Scientist: A tryptophan sits on one strand of this site, with an isoleucine and a proline on either side and charged helices nearby. The target is a GIY-YIG domain-containing protein from the Patescibacteria group, possibly just one domain of it.

Target sequence: MFYVYILRTTANTLYSGQTNNLKRRVEEHATLGGRASKYIKRFLGCKLVYYEIWPTRSKAMRREIELKKLSHIEKETLIKQNQIPLTNF

Starting nanobody: QVQLVESGGGLVQAGGSLRLSCAASGSISSIYYEGWYRQAPGKQRELVAAIDDDDITNYADSVKGRFTISRDNAKNTVYLQMNSLKPGDTAVYYCNLNQRSGLLFIGYWGQGTQVTVSS

In silico complex, binder last:
Amino acid sequence: MFYVYILRTTANTLYSGQTNNLKRRVEEHATLGGRASKYIKRFLGCKLVYYEIWPTRSKAMRREIELKKLSHIEKETLIKQNQIPLTNF
Amino acid sequence: QVQLVESGGGLVQAGGSLRLSCAASGSISSIYYEGWYRQAPGKQRELVAAIDDDDITNYADSVKGRFTISRDNAKNTVYLQMNSLKPGDTAVYYCNLNQRSGLLFIGYWGQGTQVTVSS
Repeated sequence: MFYVYILRTTANTLYSGQTNNLKRRVEEHATLGGRASKYIKRFLGCKLVYYEIWPTRSKAMRREIELKKLSHIEKETLIKQNQIPLTNF
Repeated sequence: QVQLVESGGGLVQAGGSLRLSCAASGSISSIYYEGWYRQAPGKQRELVAAIDDDDITNYADSVKGRFTISRDNAKNTVYLQMNSLKPGDTAVYYCNLNQRSGLLFIGYWGQGTQVTVSS
């Protein structure tokens, strides 16, 4: 399975990404280690606030492009309207 | 608004079969993704099976070869056929339906149906 996700930073900015292993990727960002994105490393922390599940990598990649076109307010709307269980991420 | 109603749960002996149904009603449009999740007592809700708008399916490793997701678009209903059931499949099963409006998604959840597999 493939995931498209949004992280909220300590500065209340929103970062979107795509992965085939959401738990590992969230842990990489949360530890601020060498595999965390350059963007996320600029902040003191982040948390997972939204994800989507896609059956193929190509669909997940297309959706990630779409998410990056959304404004901050539109991403906040997406997060608020979609209460997906976020535990263990 | 969309309402989802699961049915078909119950008590079954190990090795048995059940078929779950998820009927959707209300303002249904532009479905891009439907799925089945389960949650056992004291555990996290986990994805079991999913089907997209191109009928591409995905399954959790623990259910591959035993469970089948299918869809009847005329009835706005998604099914989960569960075969070779094991005690570890005991959980509340939830259906999930996701609609798209432009770039925004809206997800809906059903109330759940209990599946209990006895040894």

Colleague: Every structure and effect we discuss is computed from predicted interfaces, and none is measured. Numbering runs sequentially along each chain, without an antibody scheme. The tryptophan is the target's W54.

Scientist: Take N98Q in the binder's CDR3, where the asparagine has no steady target contact. Is the predicted effect on affinity enhancing, neutral or detrimental?

Colleague: Neutral. The longer amide only grazes the target's N82 and I84, apparently too little to matter. The starting sequence remains the working design.

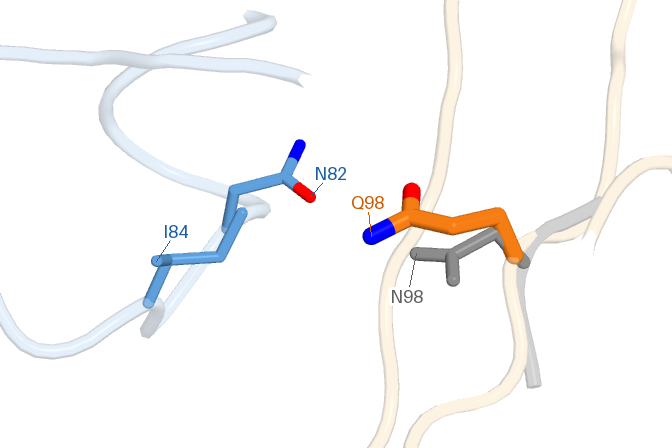
N98Q near target N82 and I84, with the old side chain gray, the new one orange and target residues blue. Dashes in these pictures mark polar contacts in a single prediction; some don't hold up in repeat predictions, and the text doesn't count them.

Scientist: In Y32L/D54Q/L104R, the binder's Y32 rests on target W54, its D54 forms a salt bridge with target K59, and its L104 lies against target L70 and E74. Does the variant raise, lower or preserve predicted binding?

Colleague: It lowers it, and no reliable pose emerges. Losing a ring or a salt bridge could hurt, as could putting charge against a leucine, but we can't separate the three.

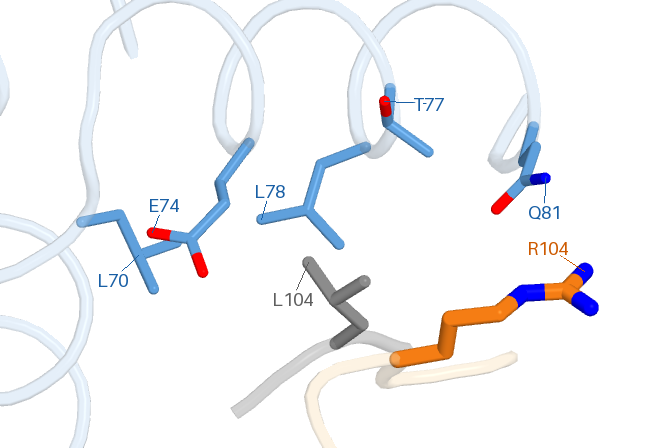
L104R with target L70, E74, T77, L78 and Q81.

Scientist: L103 in CDR3 contacts target E66 and L70, and its backbone hydrogen-bonds to target R63. Does L103Q disrupt the modelled association?

Colleague: Yes, and the binder's placement becomes uncertain. Glutamine could make the same backbone bond, so the likely loss is leucine's nonpolar packing.

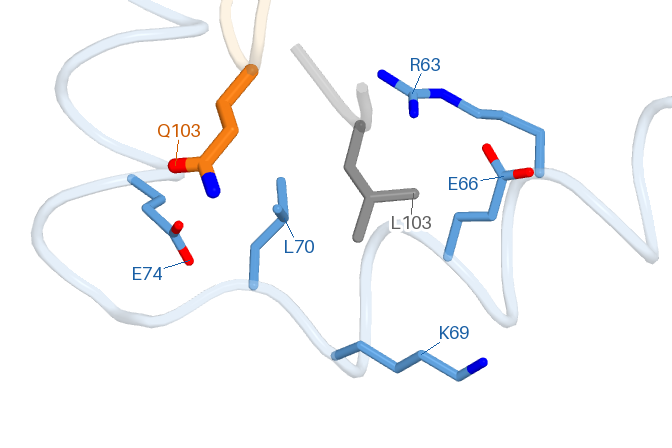
L103Q laid onto the earlier design's pose, with target R63, E66, K69, L70 and E74.

Scientist: In CDR2, N58 sits against target M1 and P55, while Y59 only brushes M1. Is N58T/Y59V expected to weaken or strengthen association?

Colleague: Neither. T58 keeps the M1 contact, V59 has no steady partner, and framework Q44 and R45 gain hydrogen bonds to target T87 and N88. This edge seems tolerant, but the working design stays.

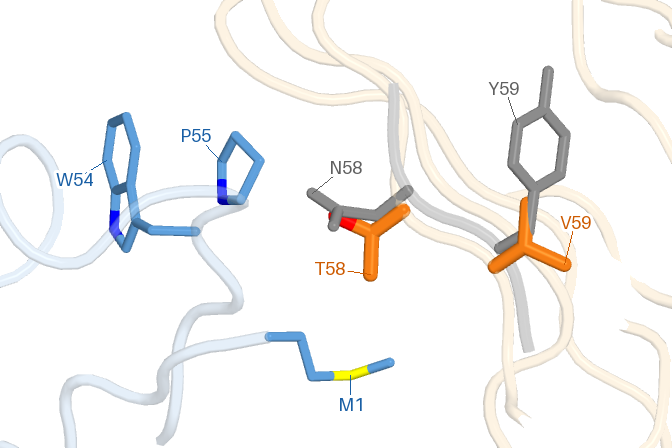
N58T/Y59V with target M1, W54 and P55.

Scientist: Tell me what N58D/L103S does to predicted affinity. It replaces that same asparagine, along with the leucine on target E66 and L70.

Colleague: It lowers it, leaving no dependable pose. Another polar replacement for L103 fits a need for nonpolar bulk there, though the new charge at 58 may contribute.

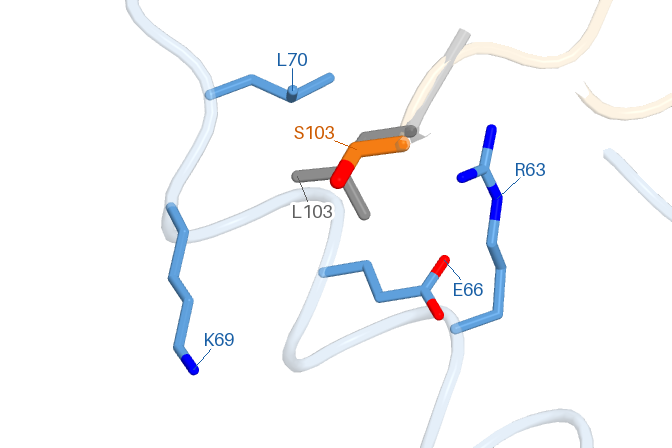
L103S with target R63, E66, K69 and L70.

Scientist: Y32P/G107T changes the CDR1 tyrosine on target W54 and a CDR3 glycine whose backbone bonds to target N82. How would you classify the predicted effect?

Colleague: Enhancing, and this becomes the working design. P32 still meets the tryptophan. T107 keeps the backbone bond and adds packing and a further hydrogen bond to N82. The binder's Y33 now lies on target E52 and W54, and its R45 bonds to target N88. Threonine offers a hydroxyl and proline may steady its loop, but this variant can't divide the credit.

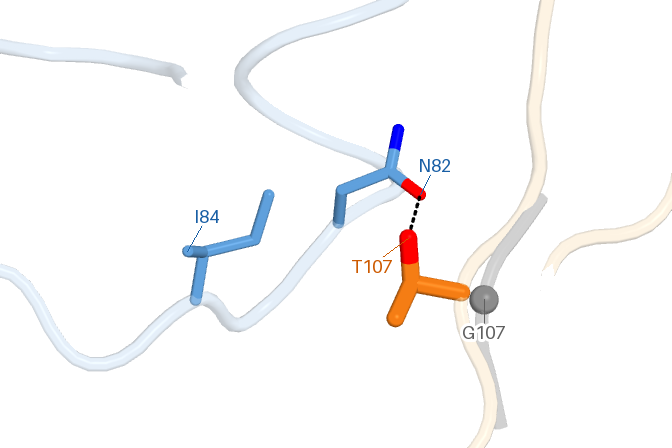
G107T with target N82 and I84.

Scientist: Y33F/D54V/I106S alters the binder's tyrosine on target E52 and W54, its aspartate paired with target K59, and an isoleucine skimming target Q81 and N82. Is predicted binding raised, lowered or preserved?

Colleague: Lowered. F33 keeps the strand contacts and adds target I53, and S106 stays peripheral. V54 hardly reaches K59, and framework W109 leaves target P85. The missing salt bridge is a plausible cause, though it isn't isolated.

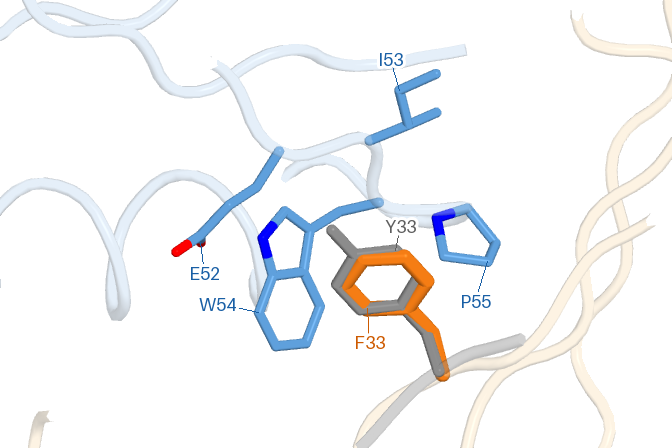
Y33F with target E52, I53, W54 and P55.

Scientist: Does Y33D alone, replacing that ring on target E52 and W54, disrupt association in the model?

Colleague: Yes, severely, and no credible pose remains. Aspartate probably covers the tryptophan poorly while bringing negative charge close to the glutamate.

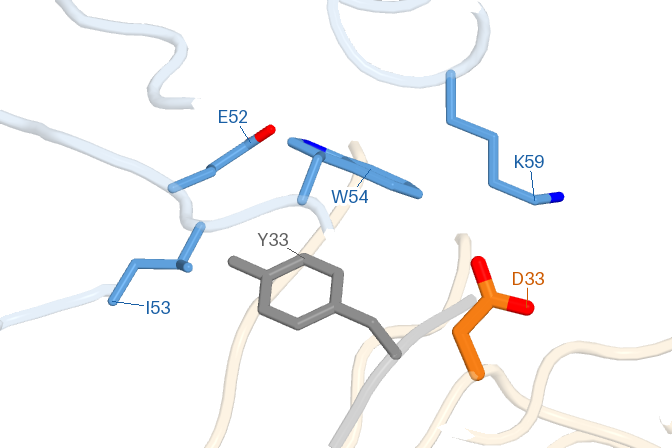
Y33D with target E52, I53, W54 and K59.

Scientist: The binder's I106 makes only glancing contact with target Q81 and N82. Does I106T weaken or strengthen the predicted association?

Colleague: It does neither. Threonine is just as marginal, which probably explains it. Elsewhere, binder A50 gains contact with target P55 and binder R45 loses its bond to target N88. We keep isoleucine.

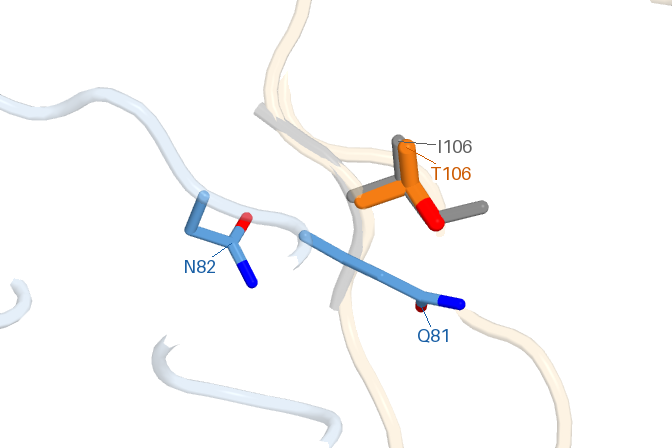
I106T with target Q81 and N82.

Scientist: The binder's N58 touches target M1 and P55 and now bonds to the P55 backbone. F105 in CDR3 lies against target E52, W54 and R63, with a backbone bond to N82. What does N58K/F105S do to computed affinity?

Colleague: It lowers it sharply, and the complex can't be placed with confidence. Serine can't fill the space of a phenyl ring, although the lysine might also be at fault.

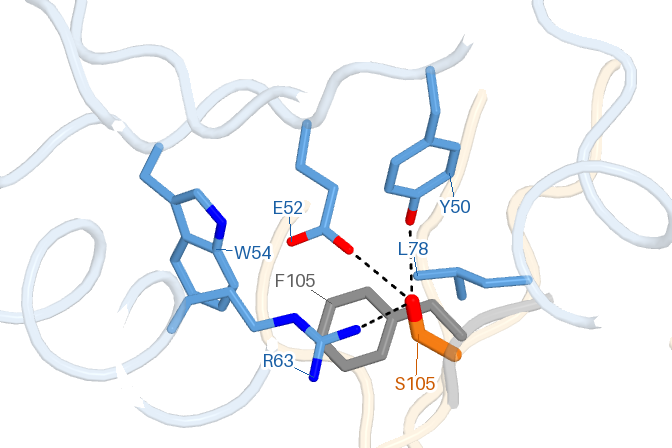
F105S with target Y50, E52, W54, R63 and L78.

Scientist: Then classify F105G, which removes that ring from target E52, W54 and R63 and leaves position 58 alone.

Colleague: Strongly detrimental in the prediction, again without a trustworthy pose. Losing F105 is enough by itself. The ring likely anchors CDR3 between strand and helix, and glycine may also loosen the loop.

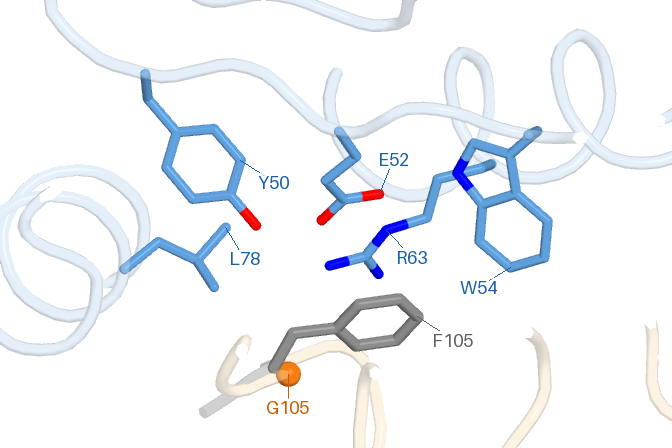
F105G with target Y50, E52, W54, R63 and L78.

Scientist: The binder's P32 rests on target W54. Does P32A raise, lower or preserve modelled binding?

Colleague: It lowers it. Alanine scarcely reaches the tryptophan, and binder T107 loses its packing on target N82. So proline does contribute here, perhaps through both contact and loop shape.

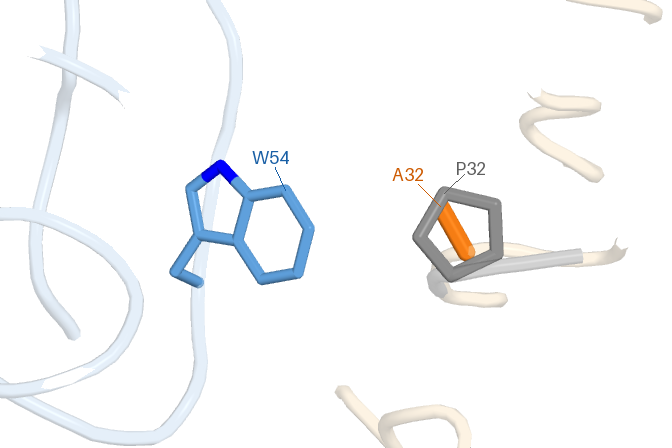
P32A with target W54.

Scientist: Is I106R, at the binder position just brushing target Q81 and N82, predicted to disrupt association?

Colleague: No, association is essentially unaffected. Arginine touches those residues just as lightly, suggesting that this side chain has room to point away. The working design stands.

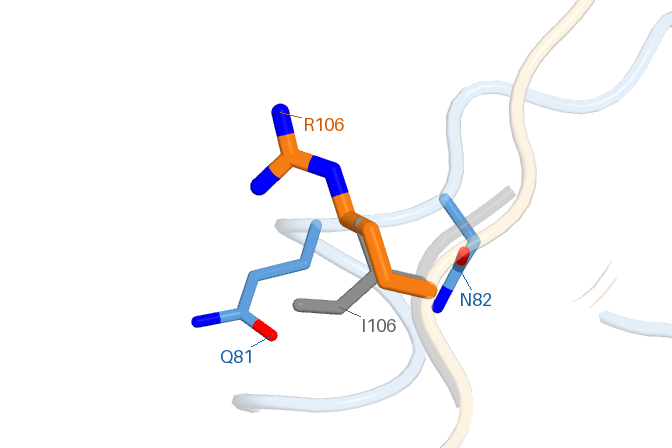
I106R with target Q81 and N82.

Scientist: The binder's T107 packs and hydrogen-bonds against target N82. Does T107V weaken or strengthen the computed association?

Colleague: It weakens it. Valine merely grazes target Q81. The binder also loses F105's backbone bond to N82, Y33's contact with E52 and W109's with P85. Valine is nearly threonine's shape, so the hydroxyl probably holds this stretch in place.

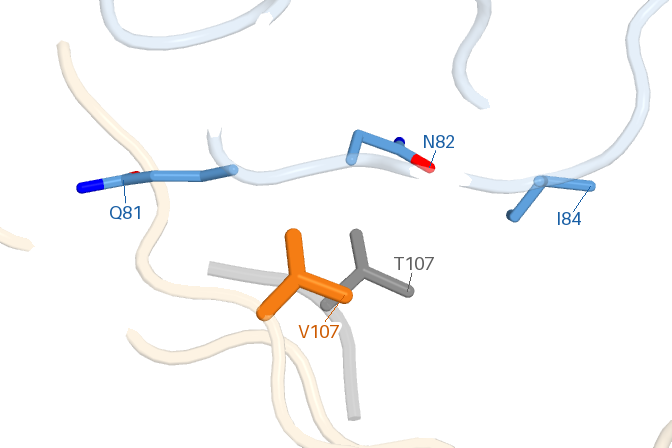
T107V with target Q81, N82 and I84.

Scientist: I56 in CDR2 leans on target P55 and T56. Tell me what I56A does to predicted affinity.

Colleague: It raises it, and the mutation is carried forward. Alanine only skims those residues, while binder A50 gains target M1 and binder D52 loses packing on target K59. The contacts don't clearly explain the gain; perhaps less bulk lets the loop settle.

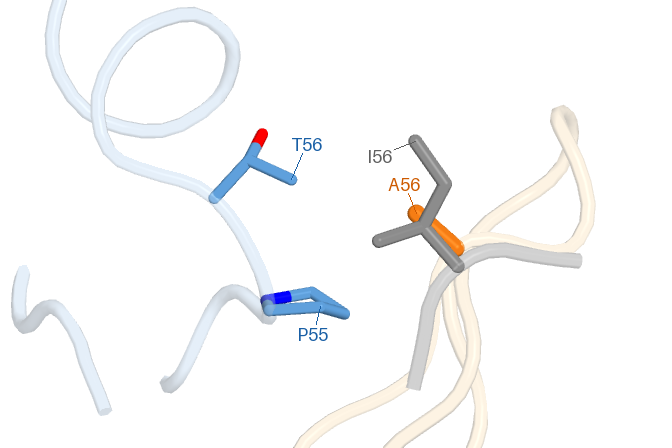
I56A with target P55 and T56.

Scientist: That CDR2 alanine, A50, now touches target M1 and P55. Is A50V predicted to be enhancing, neutral or detrimental?

Colleague: Enhancing, so valine joins the working design. It keeps both partners, and binder A56 now sits properly against P55. The extra methyl groups probably fill this nonpolar patch better.

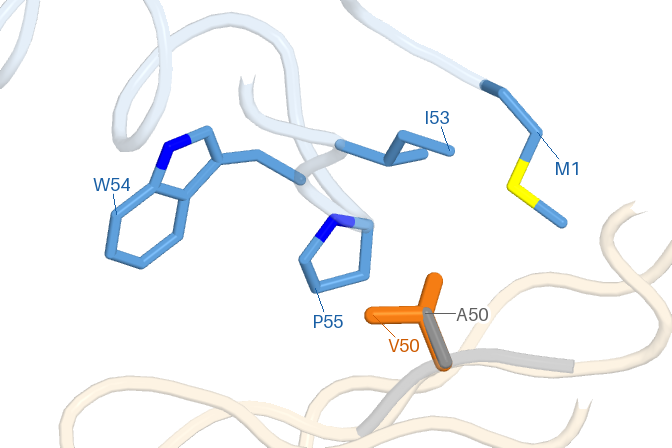
A50V with target M1, I53, W54 and P55.

Scientist: N58V replaces the binder's amide that contacts target M1 and P55 and bonds to the P55 backbone. What happens to expected binding?

Colleague: It is preserved. Valine packs against both without the bond. Binder V50 trades target M1 for I53, Y37 leaves I53, and W109 loses a bond to the target's Q83 backbone. The asparagine's hydrogen bond looks dispensable, but with no gain we keep N58.

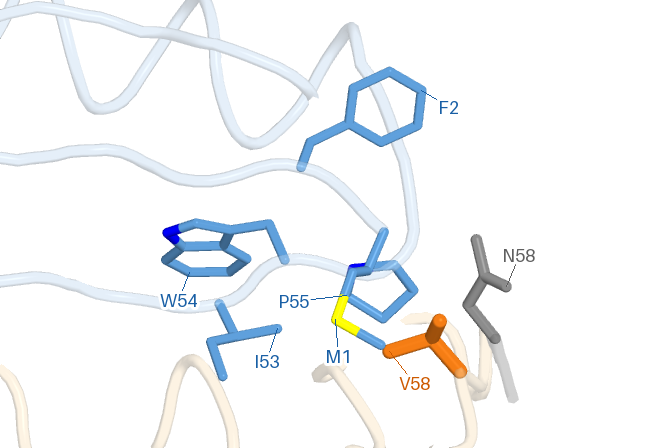
N58V with target M1, F2, I53, W54 and P55.

Scientist: In Y33L/A56N/I106T, the binder's tyrosine lies on target E52 and W54, its alanine on target P55, and its isoleucine just reaches target Q81. Does this variant disrupt the predicted association?

Colleague: No, it promotes it, and all three mutations stay. L33 lies on target I53 and W54, N56 contacts target P55 and T56, and T106 hydrogen-bonds to Q81, although binder P32 leaves the tryptophan. Leucine plausibly suits the nonpolar strand surface, but no single mutation can take the credit. I106T alone was neutral in an earlier background.

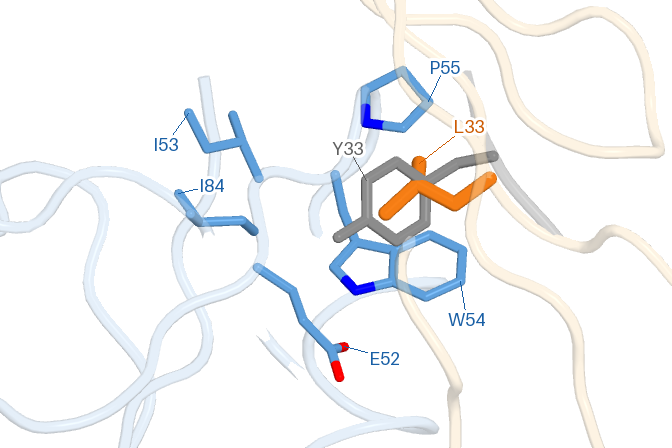
Y33L with target E52, I53, W54, P55 and I84.

Scientist: Which design comes out best overall?

Colleague: That one, which differs from the start by Y32P/Y33L/A50V/I56N/I106T/G107T. Its modelled interface is confident, and its predicted binding is far better than the starting design's.

Final sequence: QVQLVESGGGLVQAGGSLRLSCAASGSISSIPLEGWYRQAPGKQRELVAVIDDDDNTNYADSVKGRFTISRDNAKNTVYLQMNSLKPGDTAVYYCNLNQRSGLLFTTYWGQGTQVTVSS

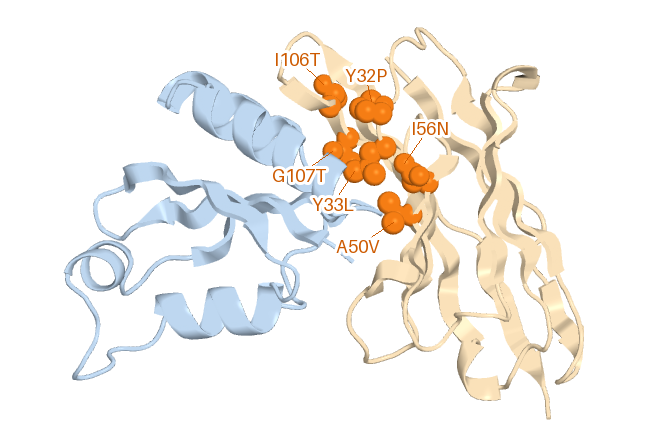
The whole final complex, with the target pale blue, the binder pale orange and side chains that differ from the start as orange spheres.

Scientist: So what does this target want from a binder?

Colleague: The predictions favor nonpolar cover around the target's W54. That means the binder's phenylalanine at 105, a hydrophobic residue such as leucine at 33, and valine at 50 against target M1 and P55. They favor leucine at 103 against target L70, threonine at 107 for its hydroxyl near target N82, and proline over alanine at 32.

The modelled interface also keeps binder D52, D53 and D54 around target K59, R100 paired with target E66, L104 on target L70, and framework Q44, R45 and W109 along the target's tail, though none of these is varied alone. Binder positions 58 and 106 are more forgiving, and alanine fares better than isoleucine at 56. The predictions argue against removing the ring at 105, putting an acid at 33, making 103 polar or losing the hydroxyl at 107.